Side-chain changes in a minibinder against a DUF4440 domain-containing protein

A leucine on the β-sheet of the target, a DUF4440 domain-containing protein, marked the spot where the N-terminal loop and both helices of a 63-residue minibinder converged. Around it lay strands rich in valine, threonine and alanine, bordered by loops carrying aspartate.

Target sequence: MSLLEAERALQAAQRGGDVSALEELLHPRCVGVGPDGSVFSKDDDLEGYRSGLLQITRLEEESLDVQEDALSGVTRLVAAVDAIQGGTAVSARLTYTRLWVRAGESWRVLAATLAPASEPA

Starting binder: MKLAESGEILLNALKALIEVLEHQLKYDPKLGEGEKKALRKLIKKTKKAGKILRRKIQAAVDS

This is the structural model for those sequences.
């Protein structure tokens, strides 16, 4: 599986709230930083989807940069995101920067940051 | 690109966000005092998150 394919699989899992797919795509020790500066674990992220408190109703890729090496890589996604978070509808244009590590034939996210995307220059 | 180099790219993305927030705090004329207070808290929180993230990445590099 290429890193591009893994990134696109993660996007699909987020859109679908597919906890089983997310379990496979996230490293057990995964750590993320949200746009509000909050640090969250793999378990925090999965519980958001599992409970229904996080539902991504639109995730539209506007740009994607992939930097793949043999055992690690970086994806940088700019996406338009509509979500329901804790019962509240939110919309944002976000940059996801993800650090991936390879384990055998698969890729897993070890770390990620989410940030508001800047307006185009 | 090795894991350490890939990790630095991620950390630099967070650093760039912090720089944007600091620029807004300093120069955005539309920010009221409540908004400035919230932005200072966000910057501080994001800097602390960056330290945690660097430590986690370094541990993965070392293993």
């Amino acid at each position: 599986m290429s890193l591009l394919e893994a990134e696109r699989a993660l996007q699909a899992a987020q859109r679908g709230g597919d906890v089983s797919a997310l379990e496979e795509l996230l490293h057990p020790r995964c750590v993320g930083v949200g746009p509000d500066g909050s640090v969250f674990s793999k378990d925090d992220d999965l519980e958001g989807y599992r409970s229904g408190l996080l539902q991504i109703t639109r995730l539209e890729e506007e740009s994607l940069d992939v930097q793949e090496d043999a055992l690690s890589g970086v994806t940088r996604l700019v996406a338009a995101v509509d979500a329901i978070q804790g019962g509240t509808a939110v919309s944002a244009r976000l940059t996801y920067t993800r650090l991936w590590v390879r384990a055998g034939e698969s890729w897993r996210v070890l770390a990620a940051t989410l940030a508001p995307a800047s307006e185009p220059a | 690109m090795k894991l350490a180099e890939s990790g630095e790219i991620l950390l630099n993305a967070l650093k760039a966000l912090i720089e944007v927030l600091e620029h807004q705090l300093k120069y955005d004329p539309k920010l009221g005092e409540g908004e400035k207070k919230a932005l200072r808290k966000l910057i501080k929180k994001t800097k602390k998150a960056g330290k945690i993230l660097r430590r986690k990445i370094q541990a993965a590099v070392d293993s």

That leucine was Leu99. The binder's N-terminal loop lay against target Asp69 and Ser72, helix 1 crossed Thr97 and Thr113, and helix 2 followed the stretch from Val31 to Val39. All structures were computed, and every verdict on binding is a prediction drawn from the modeled interface, not a measurement. Each mutant was made from, and compared with, the working design, meaning the best sequence up to that point.

1. Ile9Lys with Lys45Tyr was predicted to impair binding severely. Ile9, in helix 1, had rested against target Val74, while Lys45, in helix 2, had lain along target Gly37 and hydrogen-bonded to Ser38. The mutant could not be placed reliably on the target. A charge beside the valine or a rigid ring in place of the flexible lysine could have been responsible, and neither change was kept.

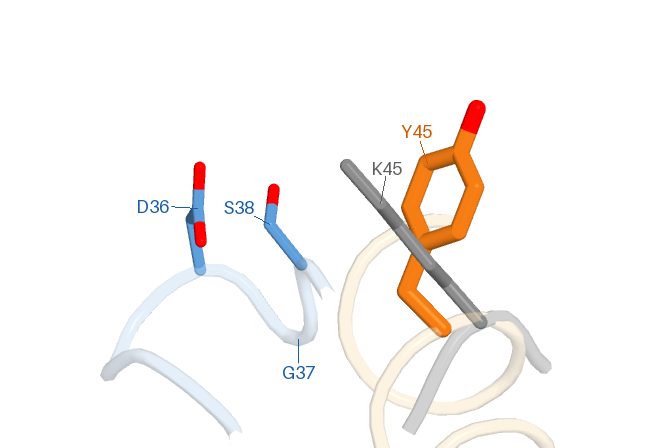
Lys45Tyr laid onto the earlier pose near target Asp36, Gly37 and Ser38, with the old side chain gray, the new one orange and target residues blue. These views use one predicted model apiece and draw its polar contacts as dashes; the description keeps to bonds found in a majority of the models.

2. A large predicted loss of binding followed Leu10Asp with Ala13Gly. Leu10 had covered target Thr97, Leu99 and Ala111 through Thr113, and Ala13 had touched Thr97. No dependable complex emerged. Burying a carboxylate on this uncharged surface would probably be costly, and glycine may also have loosened helix 1. The starting design stayed in place.

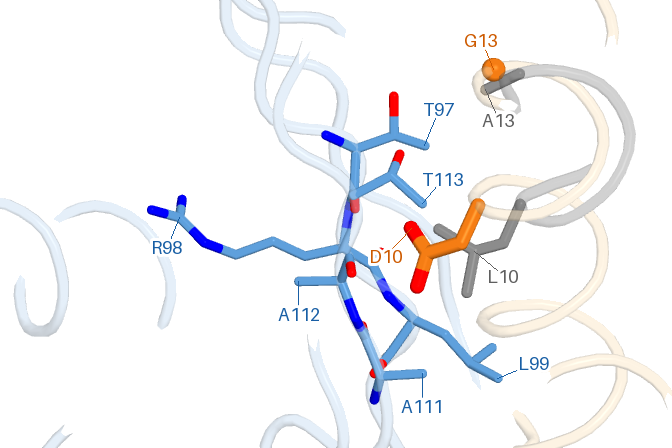
Leu10Asp and Ala13Gly laid onto the earlier pose, with target Thr97, Leu99 and Thr113.

3. Lys2Tyr and Ile52Arg together were predicted to impair binding greatly and were dropped. Lys2 had hydrogen-bonded through its backbone to target Asp69, and Ile52 of helix 2 had met target Val39. The mutant's position was too uncertain to interpret, although a charged arginine seemed a poor substitute for isoleucine against a valine.

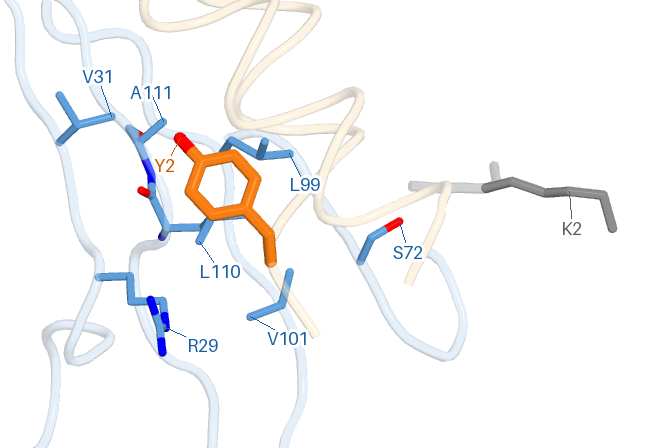
Lys2Tyr superimposed on the earlier pose, with target residues including Ser72, Leu99 and Val101.

4. Pairing Lys2Thr with Ile57Tyr sharply impaired predicted binding, so the working design was unchanged. Lys2 had engaged the target through its backbone, whereas Ile57, late in helix 2, had leaned on target Leu99. Tyrosine may have been too bulky there, but there was no trustworthy complex in which to check this.

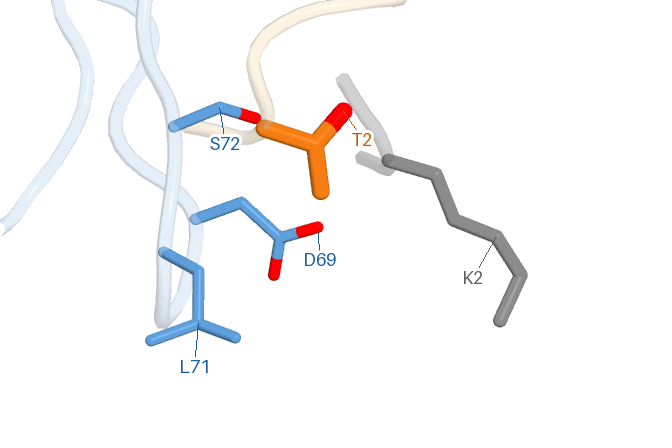
Lys2Thr laid onto the earlier pose beside target Asp69, Leu71 and Ser72.

5. The mutant carrying Ser6Val and Leu10Pro was predicted to bind far more weakly and was set aside. It gave up the hydroxyl that had bonded to target Ser72 and the leucine that had covered the sheet around Thr97. Valine adds branched bulk and proline can distort a helix, but without a reliable placement neither could be singled out.

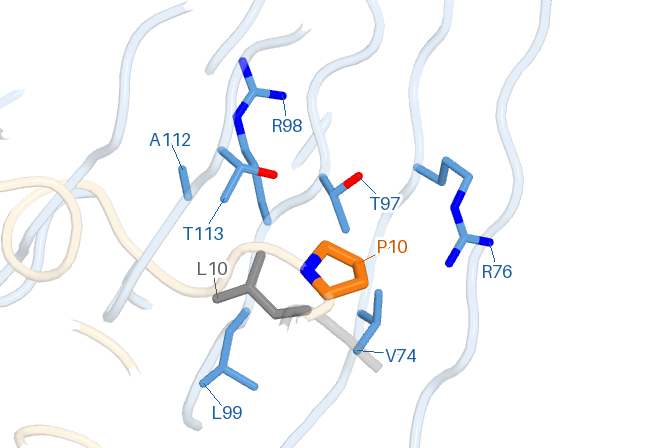
Leu10Pro superimposed on the earlier pose, with target Val74, Thr97, Leu99 and Thr113.

6. Lys2Thr with Ser6Ala was predicted to improve binding greatly, and this mutant became the working design. The hydrogen bonds from binder positions 2 and 6 disappeared. Thr2 only grazed target Asp69 and Ser72, and Ala6 sat lightly against Ser72, Gly73, Val74 and Leu99. Binder Met1 gained contact with target Gly73, while Leu3 left Ser72. A small, nonpolar, helix-favoring residue may have suited position 6 better than a hydroxyl, though neither change was tested alone. Evidently Thr2 could be tolerated, which cast suspicion on Tyr57 in mutant 4.

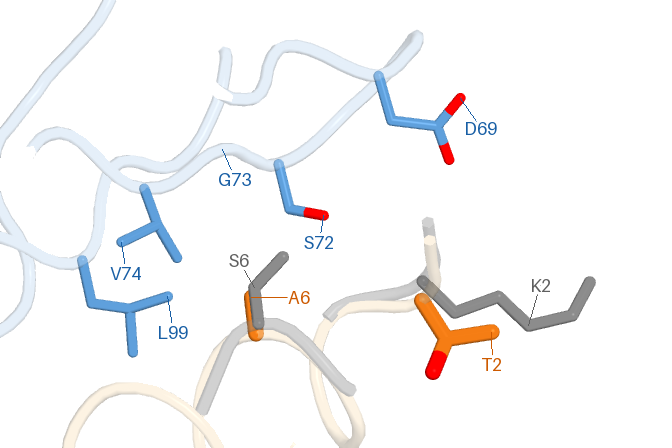
Ser6Ala and Lys2Thr with target Asp69, Ser72, Gly73, Val74 and Leu99.

7. Leu14His improved predicted binding and was carried forward. The leucine in helix 1 had touched target Thr113, whereas the histidine lay against Val33. Elsewhere, binder Leu3 picked up target Ser72 and Val101, and binder Leu10 reached Arg98. The flat, partly polar ring may have fitted this mixed surface of valine and threonine better and let the helix settle differently.

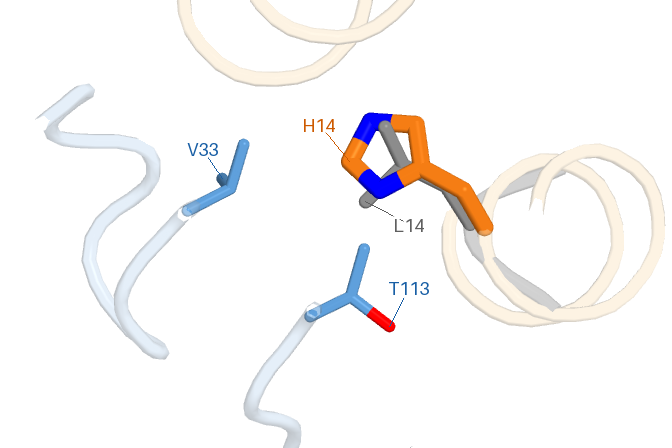
Leu14His with target Val33 and Thr113.

8. Ala13Gln plus Ala49Lys was predicted to impair binding heavily and was not retained. Both alanines had faced the sheet, Ala13 at target Thr97 and Ala49 at target Val33. No convincing bound arrangement was found, plausibly because long polar side chains had little room where the helices approached the target so closely.

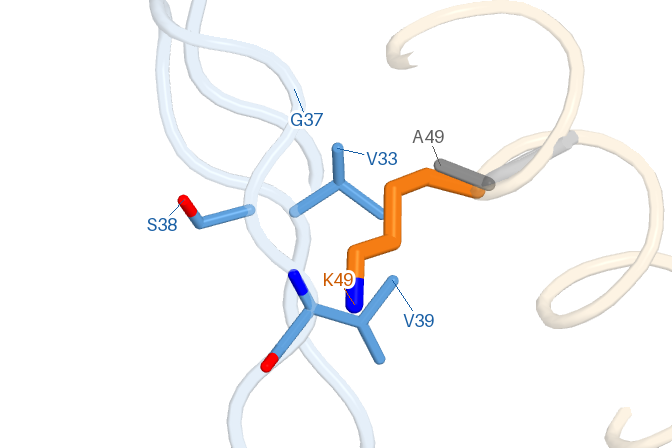
Ala49Lys laid onto the earlier pose near target Val33, Gly37, Ser38 and Val39.

9. With Leu42Arg and Lys45Met, both in helix 2, predicted binding declined and the working design stood. Arg42 kept the leucine's contact with target Asp36 and added a hydrogen bond to the backbone of Pro35. Met45, however, merely brushed target Asp36 through Ser38 and lacked the lysine's bond to Ser38. Binder Lys56 also came near the like charge of target Arg29, and contacts with target Val101 and Ala111 were lost. The new bond apparently did not repay these costs.

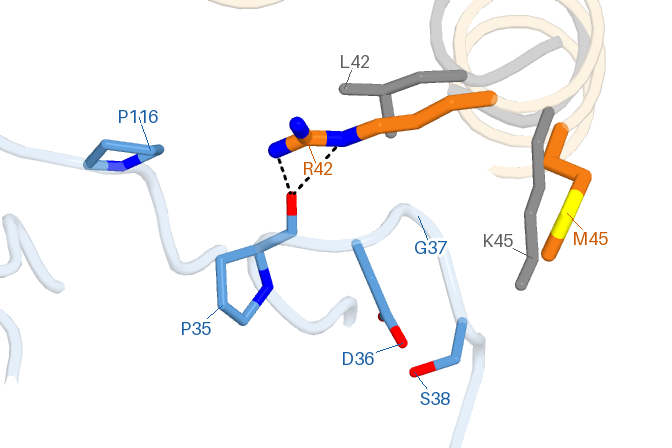
Lys45Met and Leu42Arg with target Pro35, Asp36, Gly37 and Ser38.

10. Leu10Phe left predicted binding essentially unchanged and was not adopted. The ring covered the same patch as the leucine and extended to target Leu99, and the backbone of binder Thr2 bonded to Ser72. In exchange, binder Met1 lost target Gly73 and Ala13 lost Thr97. The site seemed to have room for an aromatic group, with gains and losses roughly cancelling.

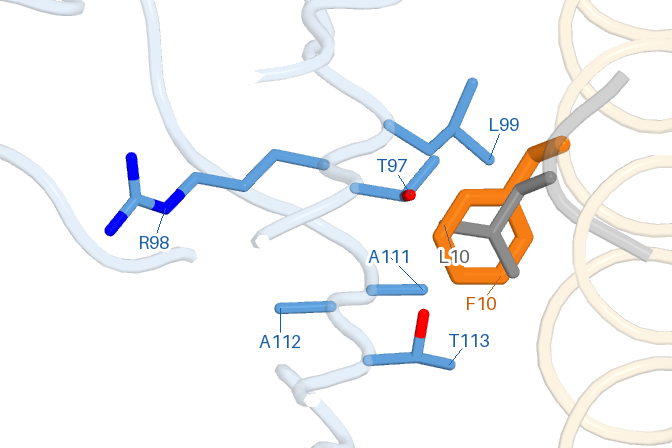
Leu10Phe with target Thr97 through Leu99 and Ala111 through Thr113.

11. Leu10Pro combined with Lys45Arg was predicted neither to improve nor to impair binding appreciably, and the working design was retained. Of the leucine's broad footprint, Pro10 kept only target Thr97. Arg45 stayed against target Gly37 and bonded to the backbone of Asp36 instead of to Ser38. The contacts did not explain why so much lost packing cost so little. The result did warn against blaming proline alone for mutant 5.

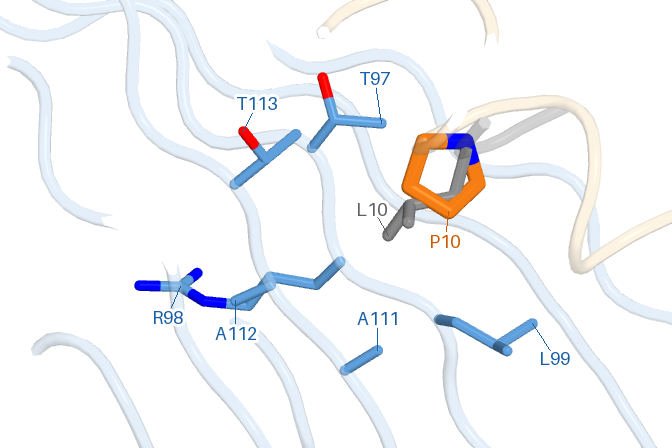
Leu10Pro with target Thr97 through Leu99 and Ala111 through Thr113.

12. His14Thr was predicted to impair binding severely, so histidine stayed. Threonine formed a hydrogen bond to target Thr113 but gave up the ring's contact with Val33, and binder Met1, Leu3 and Leu10 lost their respective contacts with target Gly73, Val101 and Arg98. Since histidine had outperformed both leucine and threonine, its reach and shape probably mattered more than hydrophobicity or hydrogen bonding alone.

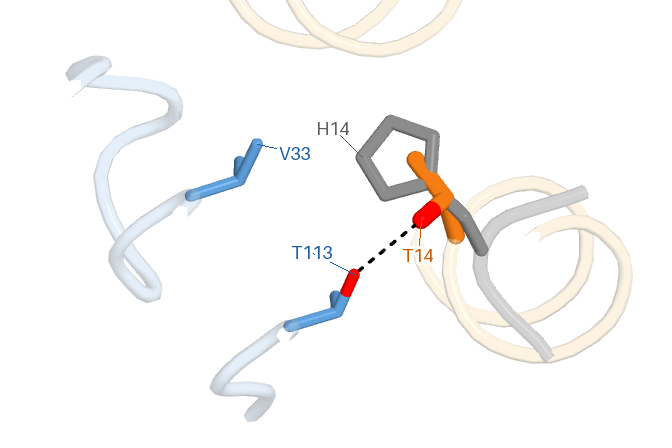
His14Thr with target Val33 and Thr113.

13. Predicted binding fell steeply with Ala49Thr, which was discarded. Like alanine, threonine touched target Val33, and it added contact with Val39 and a hydrogen bond to the backbone of Gly37. Yet binder Leu3 lost target Val101, and Leu10 lost Arg98. The branched side chain may have propped helix 2 away from its preferred seat, enriching local contacts at the expense of the overall fit.

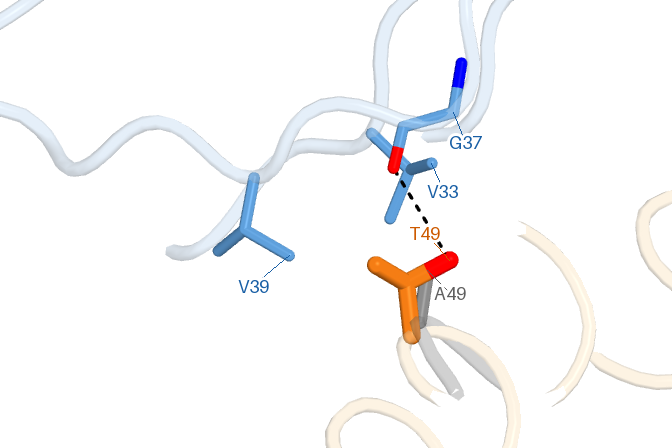
Ala49Thr with target Val33, Gly37 and Val39.

14. Leu42Val with Ser63Gly was predicted to impair binding, and neither change was kept. Val42 still met target Asp36, and the binder's C-terminal residue had no lasting contact in either form. Binder Lys56 bonded to the backbone of target Arg29 but approached its positive charge, while packing on target Arg98, Val101 and Ala111 was lost. Valine's shorter reach and lower helix propensity offered a possible cause, though an effect of the glycine was not excluded.

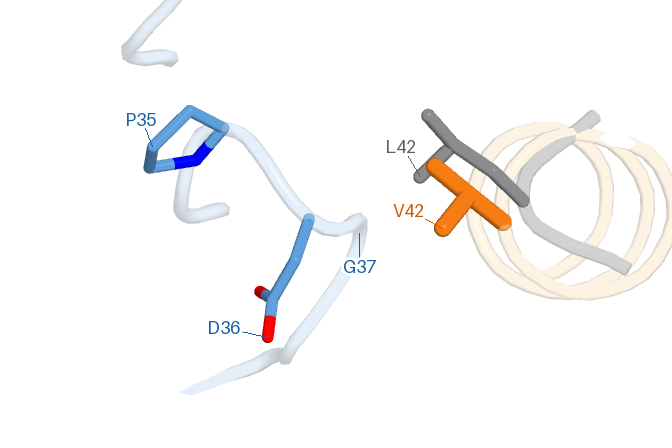
Leu42Val with target Pro35, Asp36 and Gly37.

15. Lys44Glu and Thr46Phe made little difference to predicted binding and were left behind. Position 44 of helix 2 did not engage the target steadily with either charge. Thr46 had only skimmed target Gly37, whereas Phe46 spread over Val33, Asp36 and Gly37, and binder Lys45 gained a bond to the Asp36 backbone. Why the larger interface brought no advantage was not evident from the contacts.

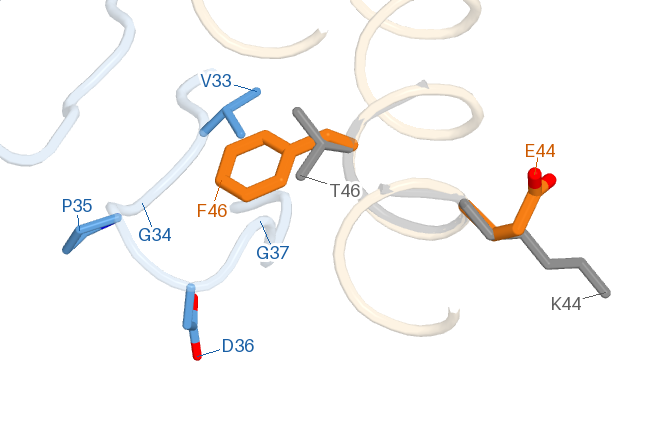
Thr46Phe and Lys44Glu with target Val33 through Gly37.

16. Ala13Ser was predicted to be about neutral for binding, and alanine remained. A nonpolar contact with target Thr97 became a hydrogen bond, and binder Leu53 reached target Thr113. Serine was presumably small enough to fit, with its new bond only repaying the cost of taking a hydroxyl out of water.

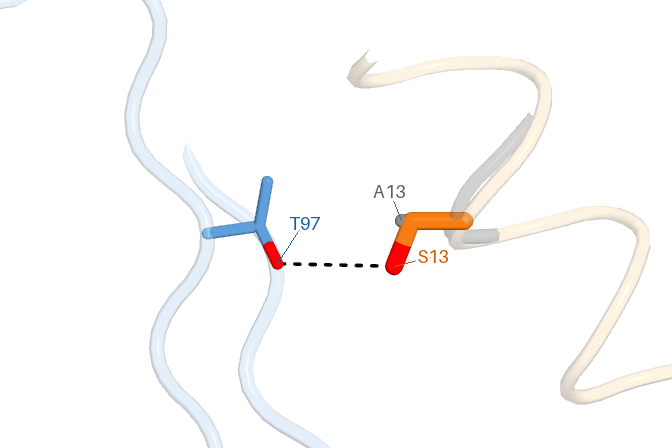
Ala13Ser with target Thr97.

17. Together, Leu42Asn and Lys45Gln were predicted to impair binding greatly and were rejected. Asn42 remained against target Asp36, while Gln45 touched Gly37 and traded the Ser38 hydrogen bond for one to the Asp36 backbone. Binder Met1, Leu3 and Leu10 also lost some packing. Arginine had made the same trade in mutant 11 without a net penalty, which suggested that the cost here lay in losing positive charge near Asp36, the leucine's nonpolar bulk, or both.

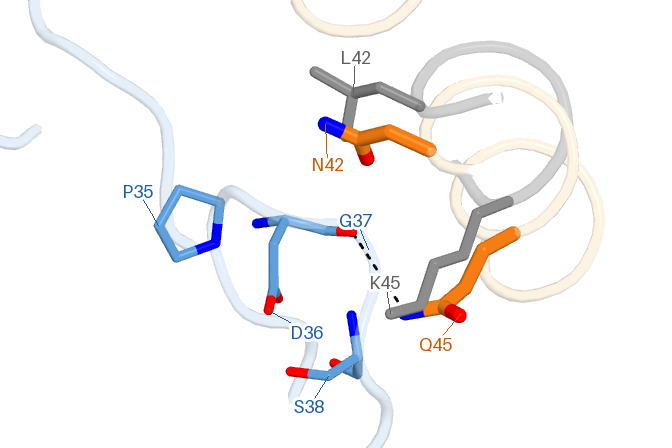
Lys45Gln and Leu42Asn with target Pro35, Asp36, Gly37 and Ser38.

18. Leu10Phe with Leu17Phe was predicted to improve binding, and both changes were kept. Phe10 again added target Leu99, with the same shifts elsewhere as in mutant 10. Farther along helix 1, Phe17 preserved the leucine's contact with target Ala115 and extended to Pro116, a favorable kind of partner for an aromatic ring. Because Leu10Phe alone had been neutral in the same working design, the gain probably came from Phe17, by itself or in concert with Phe10.

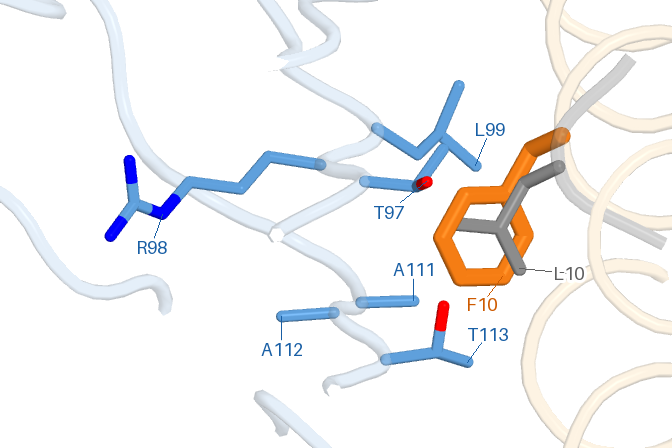
Leu10Phe with target Thr97, Arg98, Leu99 and Ala111 through Thr113.

Mutant 18 was the best design overall. It carried Lys2Thr, Ser6Ala, Leu10Phe, Leu14His and Leu17Phe, gave a confidently modeled interface, and was predicted to bind far better than the starting binder.

Final binder: MTLAEAGEIFLNAHKAFIEVLEHQLKYDPKLGEGEKKALRKLIKKTKKAGKILRRKIQAAVDS

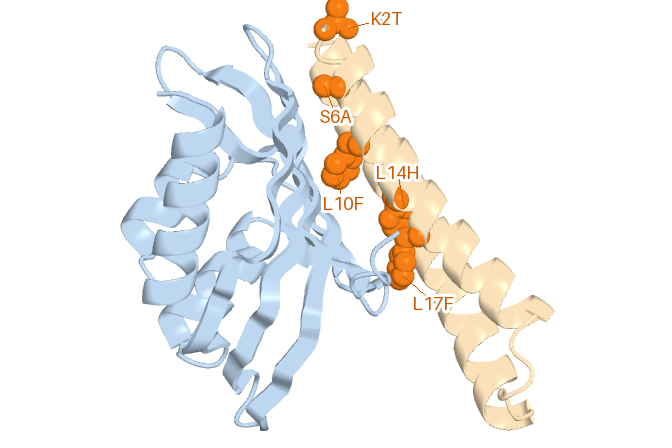
The whole final complex, with the target pale blue, the binder pale orange and side chains that differ from the start as orange spheres.

The predictions favored a largely nonpolar binder face fitted closely to the target's sheet. On helix 1, that meant leucine or phenylalanine at position 10 over target Thr97 and Ala111 through Thr113, phenylalanine at 17 against Ala115 and Pro116, and histidine at 14, which rested on Thr113 in the final model. Small residues were preferred at the close approaches: alanine at 6 and 49, and alanine or serine at 13. Binder Ile9, Ile52 and Ile57 covered target Val74, Val39 and Leu99, while the N-terminal loop offered backbone hydrogen bonds to Asp69 and Ser72. Beside target Asp36 through Ser38, the models favored leucine at 42 and a long, positive side chain at 45, although these preferences rested on paired changes.

The predictions argued against charges on the nonpolar face, extra bulk at position 49 and threonine at 14. They also gave little reward for an added hydrogen bond when packing elsewhere was lost.